# Designing a nanobody against a head decoration protein

The target is a head decoration protein from Pseudomonadota.

Target sequence: MTVLTQPPGMGDVLKYELNPNFTRESVTLLAGAAYPVGAVLGRITASGKYKLATSGGTDGAQTAAAVLLYAVDATAADASALVVTRGPAIVSKAALVFDATVDDPAKTVTKHGQLTALGIIPRDTA

Starting nanobody, numbered sequentially along the chain: QVQLQESGGGLVQAGGSLRLSCAASGTSGRILVMGWYRQAPGKERELVASISDEGIANYADSVKGRFTISRDNAKNTVYLQMNSLKPEDTAVYYCAVDILYTDNYDNARHYWGQGTQVTVSS

Predicted structure:
């Protein structure tokens, strides 16, 4: 018997949102990656495009600025995406997906703090 | 049951200030978010500012730096300090709250006040 696994959906990451018209934006994701639901994104200052938020660096994307609501394949080209850029919103900590540079608990806590400053509150939700 | 009592609206000259208040009563639930919306004639109601029960505030871009939201959790009261008012800020301002009665955020319930008129003259 093959175990059937559902891919993560928006409801796995976004647990509360006061007003989608306020909290959501359409943005451009930088080509070169496939972005999963719950990806923690940073904004590149020079281009205004978003990529996975890094630990370190100076291009602007070192600061978390959004959480991705739907998976987007941008491997071949830039792609449009719907993201949460500000609160009031609550996201599941366990459902967040980070860039490879966010590779220890202290860096993860830093990203949680950056999201919290936007009003996007990461929580352990059941 | 849940009652939201707004106060503090009125007529003010451009560049002036007003402070809105809204007291919530009649609930045993957790007031998760308190906020202010506004609706100008012929326009949709828009979120102006909100503040979570942890004190995290969010503002519409049009009011950042001019408006400050705060809440007093002991009194279940939210305040909106409006400085540097512009004629574009003229609207009916509505208090709103989201109240959580369970530990499931999907069950949050949204409540509206009756609104208070703010008029900013040139």

Nothing here is measured in a lab: every structure and every outcome is a computed prediction.

## The CDR2 and CDR3 loops

Trial 1. Do Ile56Gln and Asn58His together improve or worsen predicted binding?

Result: They worsen it greatly. In the starting design, our current lead, Ile56 rests on the target's Thr116 and Ile121. Asn58 lies against the target's Phe22 and Gly87 and hydrogen bonds to the backbone of its Leu118. The variant has no reliable pose. A polar glutamine may suit the first patch poorly, and a histidine ring may not fit the second, but the two effects cannot be separated.

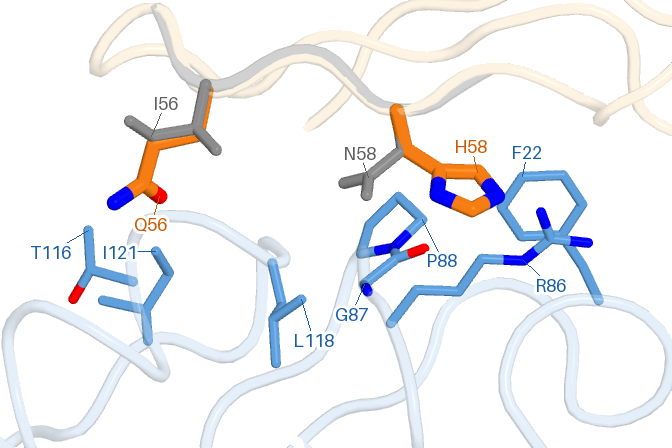
Ile56Gln and Asn58His overlaid on the lead's pose near the target's Phe22, Thr116, Leu118 and Ile121, with old side chains gray, new ones orange and target residues blue. Only one of the repeated predictions is pictured each time, with dashes for its possible hydrogen bonds; the text follows the consensus of the predictions, so the two can differ.

Trial 2. Is it true that a variant with Asp98Met and Tyr105Trp is expected to bind about as well as the current lead?

Result: No, it is predicted to bind far worse. Asp98 touches and hydrogen bonds to the target's Tyr16. Tyr105 spreads across the target's Lys15, Tyr16, Ile90 and Thr125 and hydrogen bonds to its Arg123. Methionine is a poor hydrogen bond partner, and tryptophan is bulkier and lacks the hydroxyl. Either could explain why the variant cannot be placed with confidence.

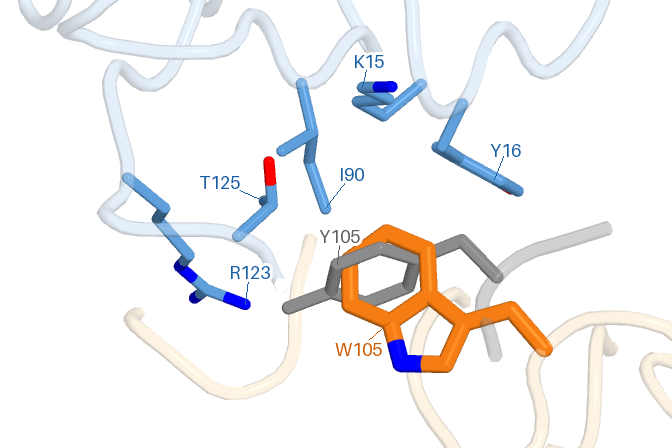
Tyr105Trp overlaid on the lead's pose, with the target's Lys15, Tyr16, Ile90, Arg123 and Thr125.

## Positions 50 and 58 in CDR2

Trial 3. Does Ser50Trp raise, lower or preserve predicted binding?

Result: It lowers it sharply. The small Ser50 sits directly against the target's Pro88, and with tryptophan there no dependable complex emerges. The likely reason is that this spot has too little room for a double ring.

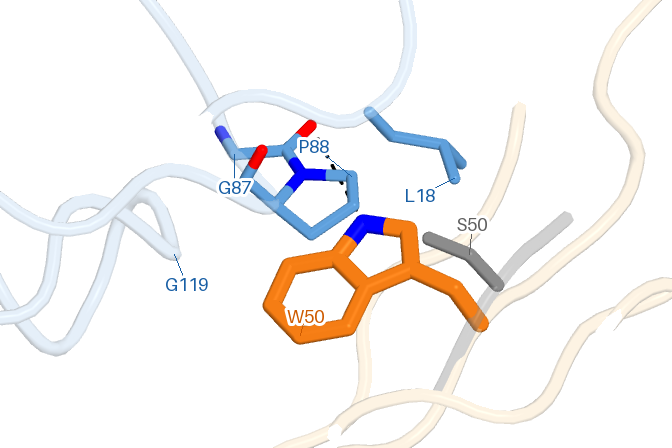
Ser50Trp with the target's Leu18, Gly87, Pro88 and Gly119.

Trial 4. After Asn58Ser, does predicted binding go down?

Result: Yes, a long way, and the pose becomes uncertain. This mutation tests position 58 alone. Serine is still polar, but it is shorter than asparagine and probably cannot reach the backbone of the target's Leu118 while also lying against its Phe22 and Gly87.

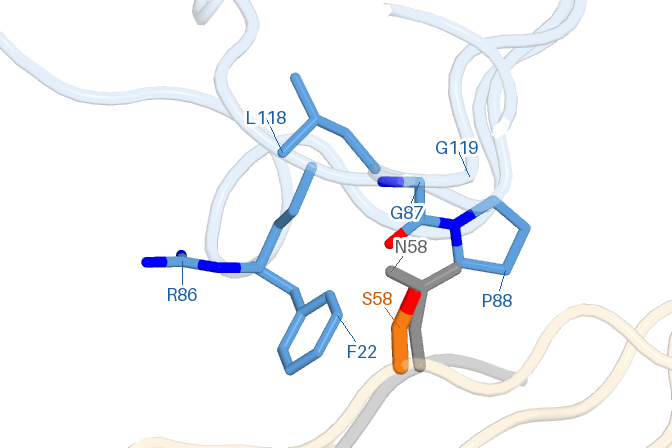
Asn58Ser with the target's Phe22, Gly87, Pro88 and Leu118.

Trial 5. True or false: the variant with Arg30Glu and Ser50Trp is predicted to bind less tightly than the current lead.

Result: True, much less tightly. Arg30 in CDR1 sits near the target's Arg123, so glutamate could in principle turn repulsion into attraction. But the tryptophan again replaces the serine beside the target's Pro88, and again there is no trustworthy pose. Ser50Trp does this alone, so we learn only that Arg30Glu does not rescue it.

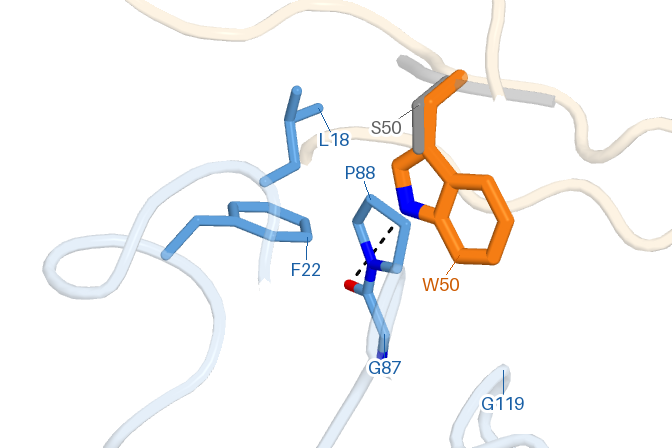
Ser50Trp with the target's Leu18, Phe22, Gly87 and Pro88.

Trial 6. Do Asn58Ser and Asp106Glu together improve or worsen modelled binding?

Result: They worsen it, though less than Asn58Ser alone. Ser58 keeps the target's Phe22 and hydrogen bonds to the backbone of its Gly87 instead of Leu118. The nanobody's Asp61 loses its salt bridge to the target's Arg86, and its Lys64 moves away from that arginine. In CDR3, Asp106 only grazes the target's Lys15, whereas the longer Glu106 rests against it and forms a salt bridge, which plausibly offsets some of the damage.

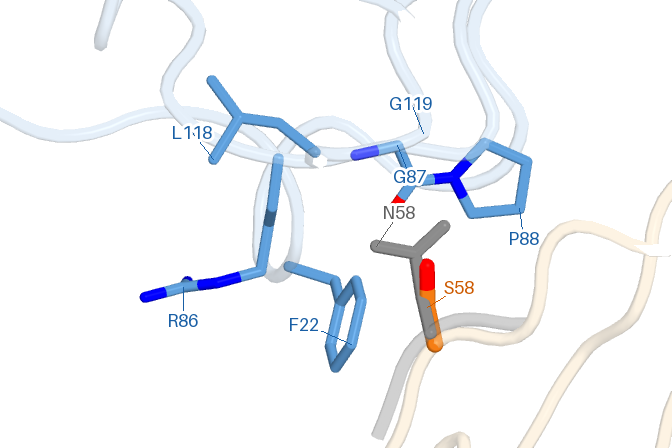
Asn58Ser with the target's Phe22, Arg86, Gly87 and Leu118.

## CDR3 and the target's N-terminal stretch

Trial 7. Is it true that a variant with Tyr59Leu and Asp106Arg is expected to bind about as well as the current lead?

Result: No, it is predicted to bind better, and it becomes the current lead. Tyr59 in CDR2 makes a backbone hydrogen bond to the target's Arg86, while Leu59 only brushes that residue and the target's Phe22. Arg106 hydrogen bonds to the backbone of the target's Gly11, despite sitting near its positive Lys15. Glutamate and arginine both make new contacts from position 106, so reach may matter more than charge. Still, neither mutation in this pair is tested alone, so neither can claim the gain.

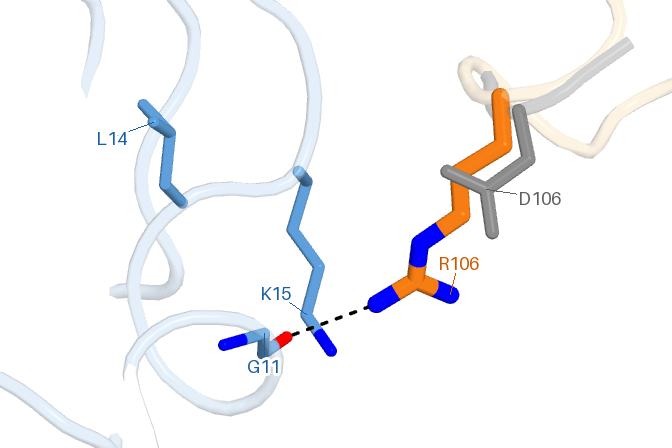
Asp106Arg with the target's Gly11, Leu14 and Lys15.

Trial 8. Do Asn58Ser and Tyr105Phe together raise, lower or preserve predicted binding?

Result: They lower it steeply. Ser58 keeps only the target's Phe22 and loses the backbone hydrogen bond. In the current lead, Tyr105 covers the target's Lys15, Tyr16, Ile90 and Ala126; Phe105 keeps Ile90 but trades the rest for Arg123 and Thr125. The nanobody's Ile56 also leaves the target's Thr116, while its Val33 picks up the target's Leu18. Asn58Ser is already costly on its own, so the price of removing the tyrosine hydroxyl remains unclear.

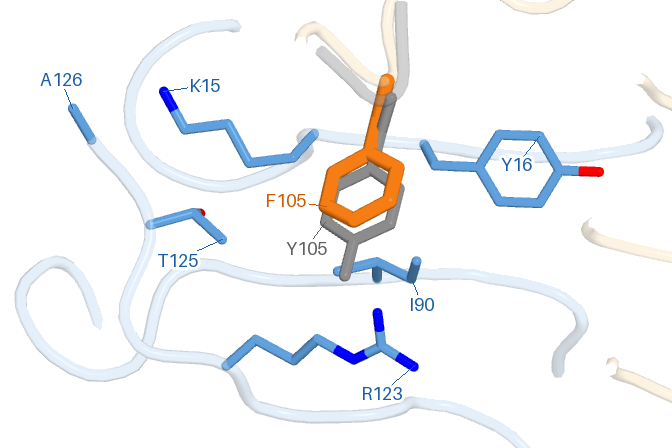
Tyr105Phe with the target's Lys15, Tyr16, Ile90, Arg123, Thr125 and Ala126.

Trial 9. After Arg109Gln, does predicted binding go down?

Result: No, it stays about level, and the mutation is not kept. Neither arginine nor glutamine at this CDR3 position makes a lasting contact with the target, which probably explains why losing the charge matters so little.

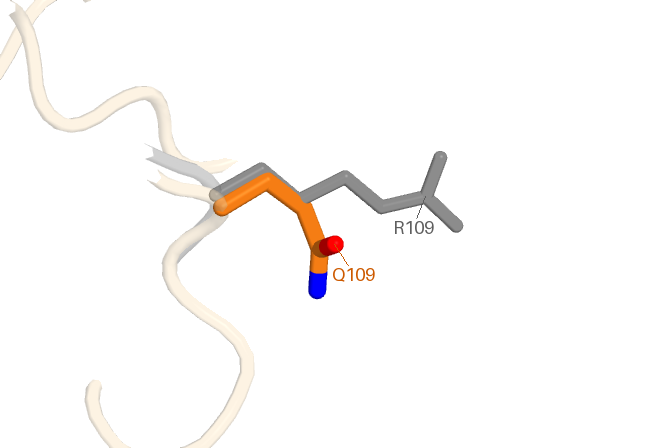
Arg109Gln, with no target residue close enough to be drawn.

## Around the target's Ile90 and Arg123

Trial 10. True or false: the Glu54Val variant is predicted to bind less tightly than the current lead.

Result: False; it is predicted to bind more tightly and takes over as the current lead. Glu54 in CDR2 forms a salt bridge with the target's Arg123, while Val54 makes only glancing contact with that arginine and the target's Ile121. The nanobody's Ile56 gains a contact with the target's Gly119. These contacts do not fully explain the gain. An exposed salt bridge is often worth little because water competes for both charges, and valine may let the loop settle better.

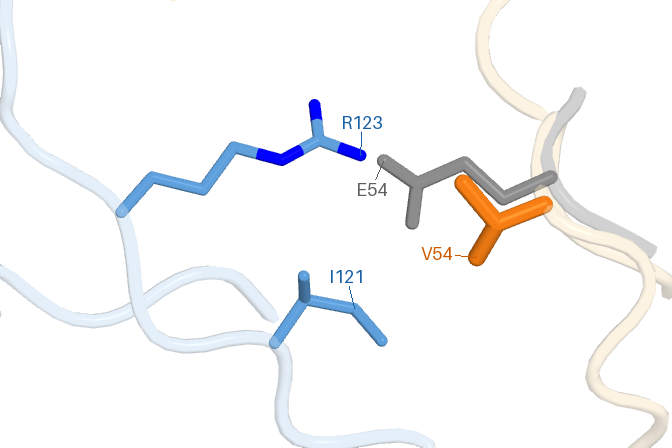
Glu54Val with the target's Ile121 and Arg123.

Trial 11. Does Leu32Asp improve or worsen predicted binding?

Result: It worsens it severely, leaving no reliable pose. Leu32 in CDR1 nestles against the target's Tyr16 and Ile90. Aspartate is shorter and charged, so it probably gives up that hydrophobic contact and is costly to pull out of water.

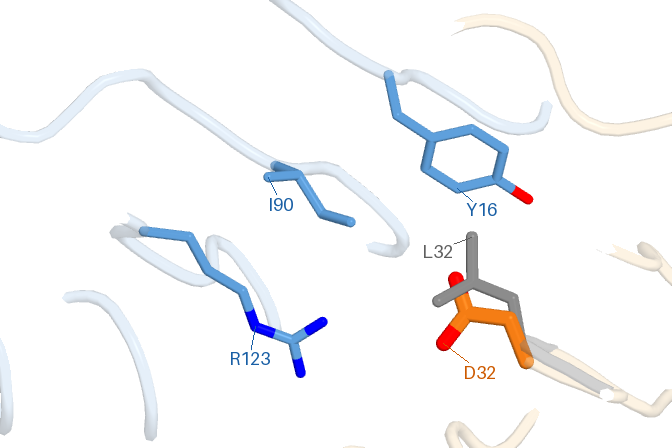
Leu32Asp overlaid on the lead's pose, with the target's Tyr16, Ile90 and Arg123.

Trial 12. Is it true that a variant with Leu32Val and Ser50Ala is expected to bind about as well as the current lead?

Result: No, it is predicted to bind far worse, with no convincing placement on the target. Valine is hydrophobic but may be too short to span the target's Tyr16 and Ile90 as leucine does. Alanine removes the serine hydroxyl beside the target's Pro88. Either modest trim, or both, could be responsible.

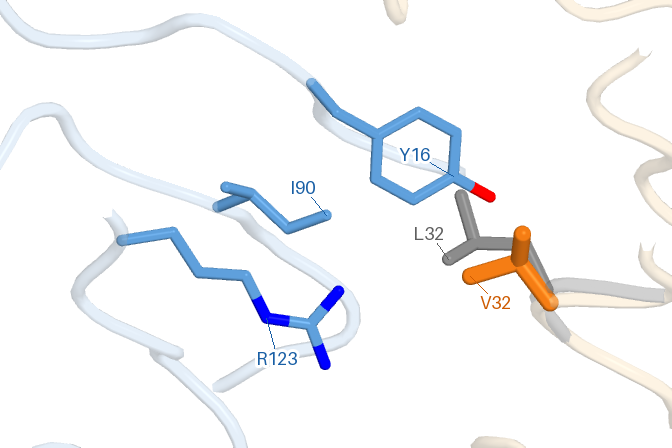
Leu32Val overlaid on the lead's pose, with the target's Tyr16, Ile90 and Arg123.

Trial 13. Does Tyr105Asp raise, lower or preserve modelled binding?

Result: It lowers it drastically, and the complex no longer has a clear pose. In the current lead, Tyr105 lies across the target's Lys15, Tyr16, Ile90 and Arg123 and hydrogen bonds to the last of these. An acid might seem suited to two positive neighbors, but it apparently cannot replace the broad surface of the tyrosine ring.

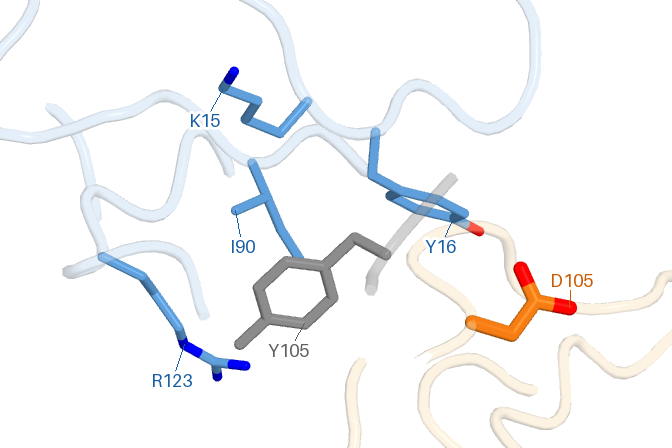
Tyr105Asp overlaid on the lead's pose, with the target's Lys15, Tyr16, Ile90 and Arg123.

## CDR2 and the surface around the target's Pro88

Trial 14. After Ser52Phe, does predicted binding go down?

Result: No, it goes up, and this variant becomes the current lead. Ser52 has no stable contact with the target, whereas Phe52 reaches the target's Tyr16, Pro88, Ala89, Ile90 and Ile121. The ring seems to fill a vacant hydrophobic hollow.

Its neighbors adjust too. Ile56 gains a contact with the target's Ile121, and Asn58 adds a hydrogen bond to the backbone of the target's Gly87. The nanobody's Val33 and Ser50 release the target's Pro88, and its Arg30 no longer sits close to the target's like-charged Arg123.

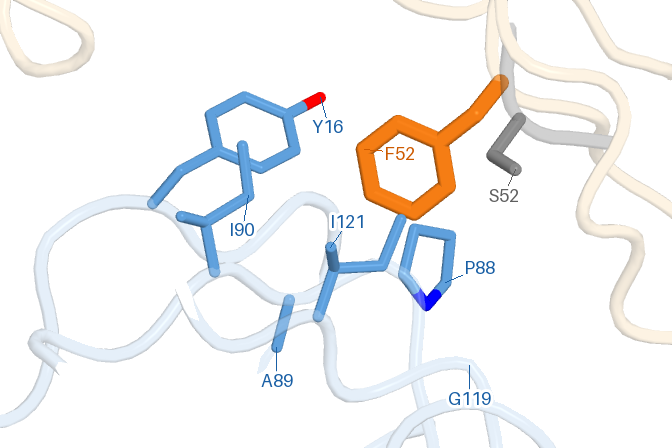
Ser52Phe with the target's Tyr16, Pro88, Ala89, Ile90 and Ile121.

Trial 15. True or false: the Asn58Tyr variant is predicted to bind less tightly than the current lead.

Result: True, by a wide margin. Asn58 touches the target's Phe22, Gly87 and Pro88 and hydrogen bonds to the backbone at Gly87 and Leu118. Tyr58 gives all this up and leans on the target's Arg86. The nanobody's Leu32 loses the target's Ile90, and its Asp61 and Lys64 part from Arg86, breaking the Asp61 salt bridge. New contacts from Val33 to the target's Pro88 and Tyr37 to its Phe22 do not compensate. With serine and histidine variants also faring badly, this site appears to need asparagine's particular size and amide group.

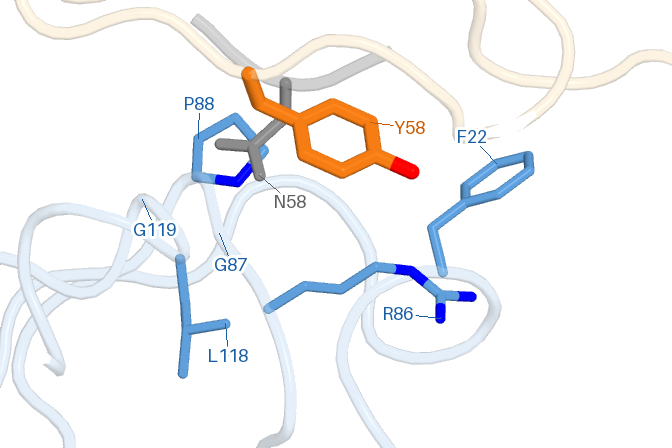
Asn58Tyr with the target's Phe22, Arg86, Gly87, Pro88 and Leu118.

Trial 16. Do Val33Leu and Phe52Leu together improve or worsen predicted binding?

Result: They worsen it greatly. Leu33 keeps valine's contact with the target's Tyr16 and adds its Leu18 and Pro88. Leu52, however, retains only the target's Ile121 from the patch that phenylalanine covers. Losing the ring is a plausible cause, but the larger side chain at position 33 could also be crowding the interface.

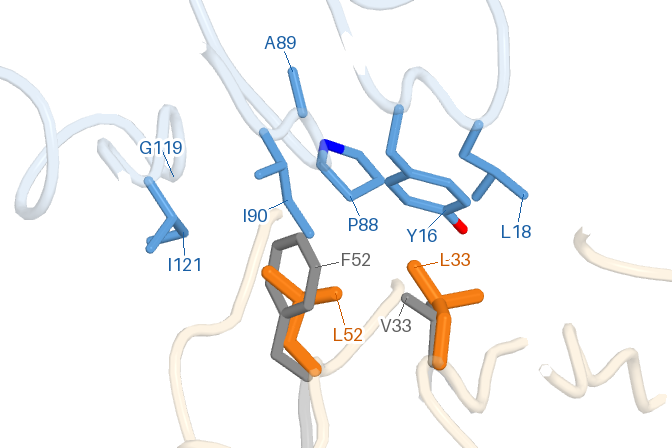
Val33Leu and Phe52Leu with the target's Tyr16, Leu18, Pro88, Ile90 and Ile121.

## The whole interface

The best design comes from trial 14 and carries Ser52Phe, Glu54Val, Tyr59Leu and Asp106Arg. It has a confidently modelled interface and is predicted to bind far better than the starting nanobody.

Final sequence: QVQLQESGGGLVQAGGSLRLSCAASGTSGRILVMGWYRQAPGKERELVASIFDVGIANLADSVKGRFTISRDNAKNTVYLQMNSLKPEDTAVYYCAVDILYTDNYRNARHYWGQGTQVTVSS

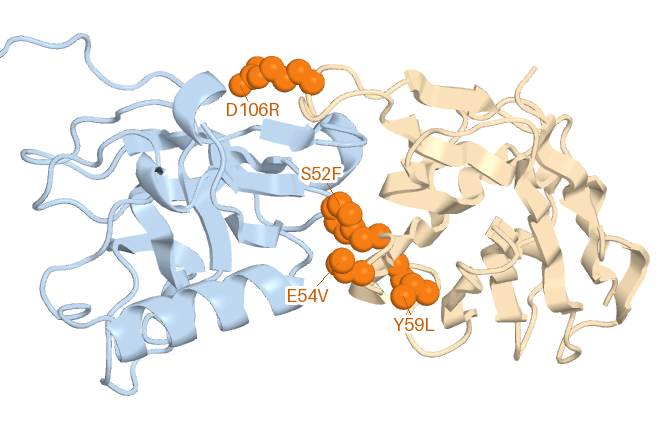
The final complex, with the target pale blue, the nanobody pale orange and the side chains that differ from the start as orange spheres.

## What this target wants from a binder

The predictions favor close hydrophobic cover over the target's Tyr16, Pro88, Ile90 and Ile121. On the nanobody, that means an aromatic ring at 52, leucine at 32 and tyrosine at 105. They also favor asparagine at 58, whose amide reaches the target's backbone at Gly87 and Leu118, and a small residue at 50, where serine serves.

The nanobody's Val33, Ile56 and Asp98 support this core, although none is tested alone. Its untested Leu47 rests on the target's Leu18 and Phe22, and its Asp61 pairs with the target's Arg86. At the rim, the predictions prefer valine to glutamate at 54 and hint that a long side chain helps at 106, while 109 accepts arginine or glutamine.

They argue against acids at 32 or 105, tryptophan at 50, and shrinking or enlarging Asn58. In these models, filling unused hydrophobic space while preserving backbone hydrogen bonds looks more dependable than matching charges.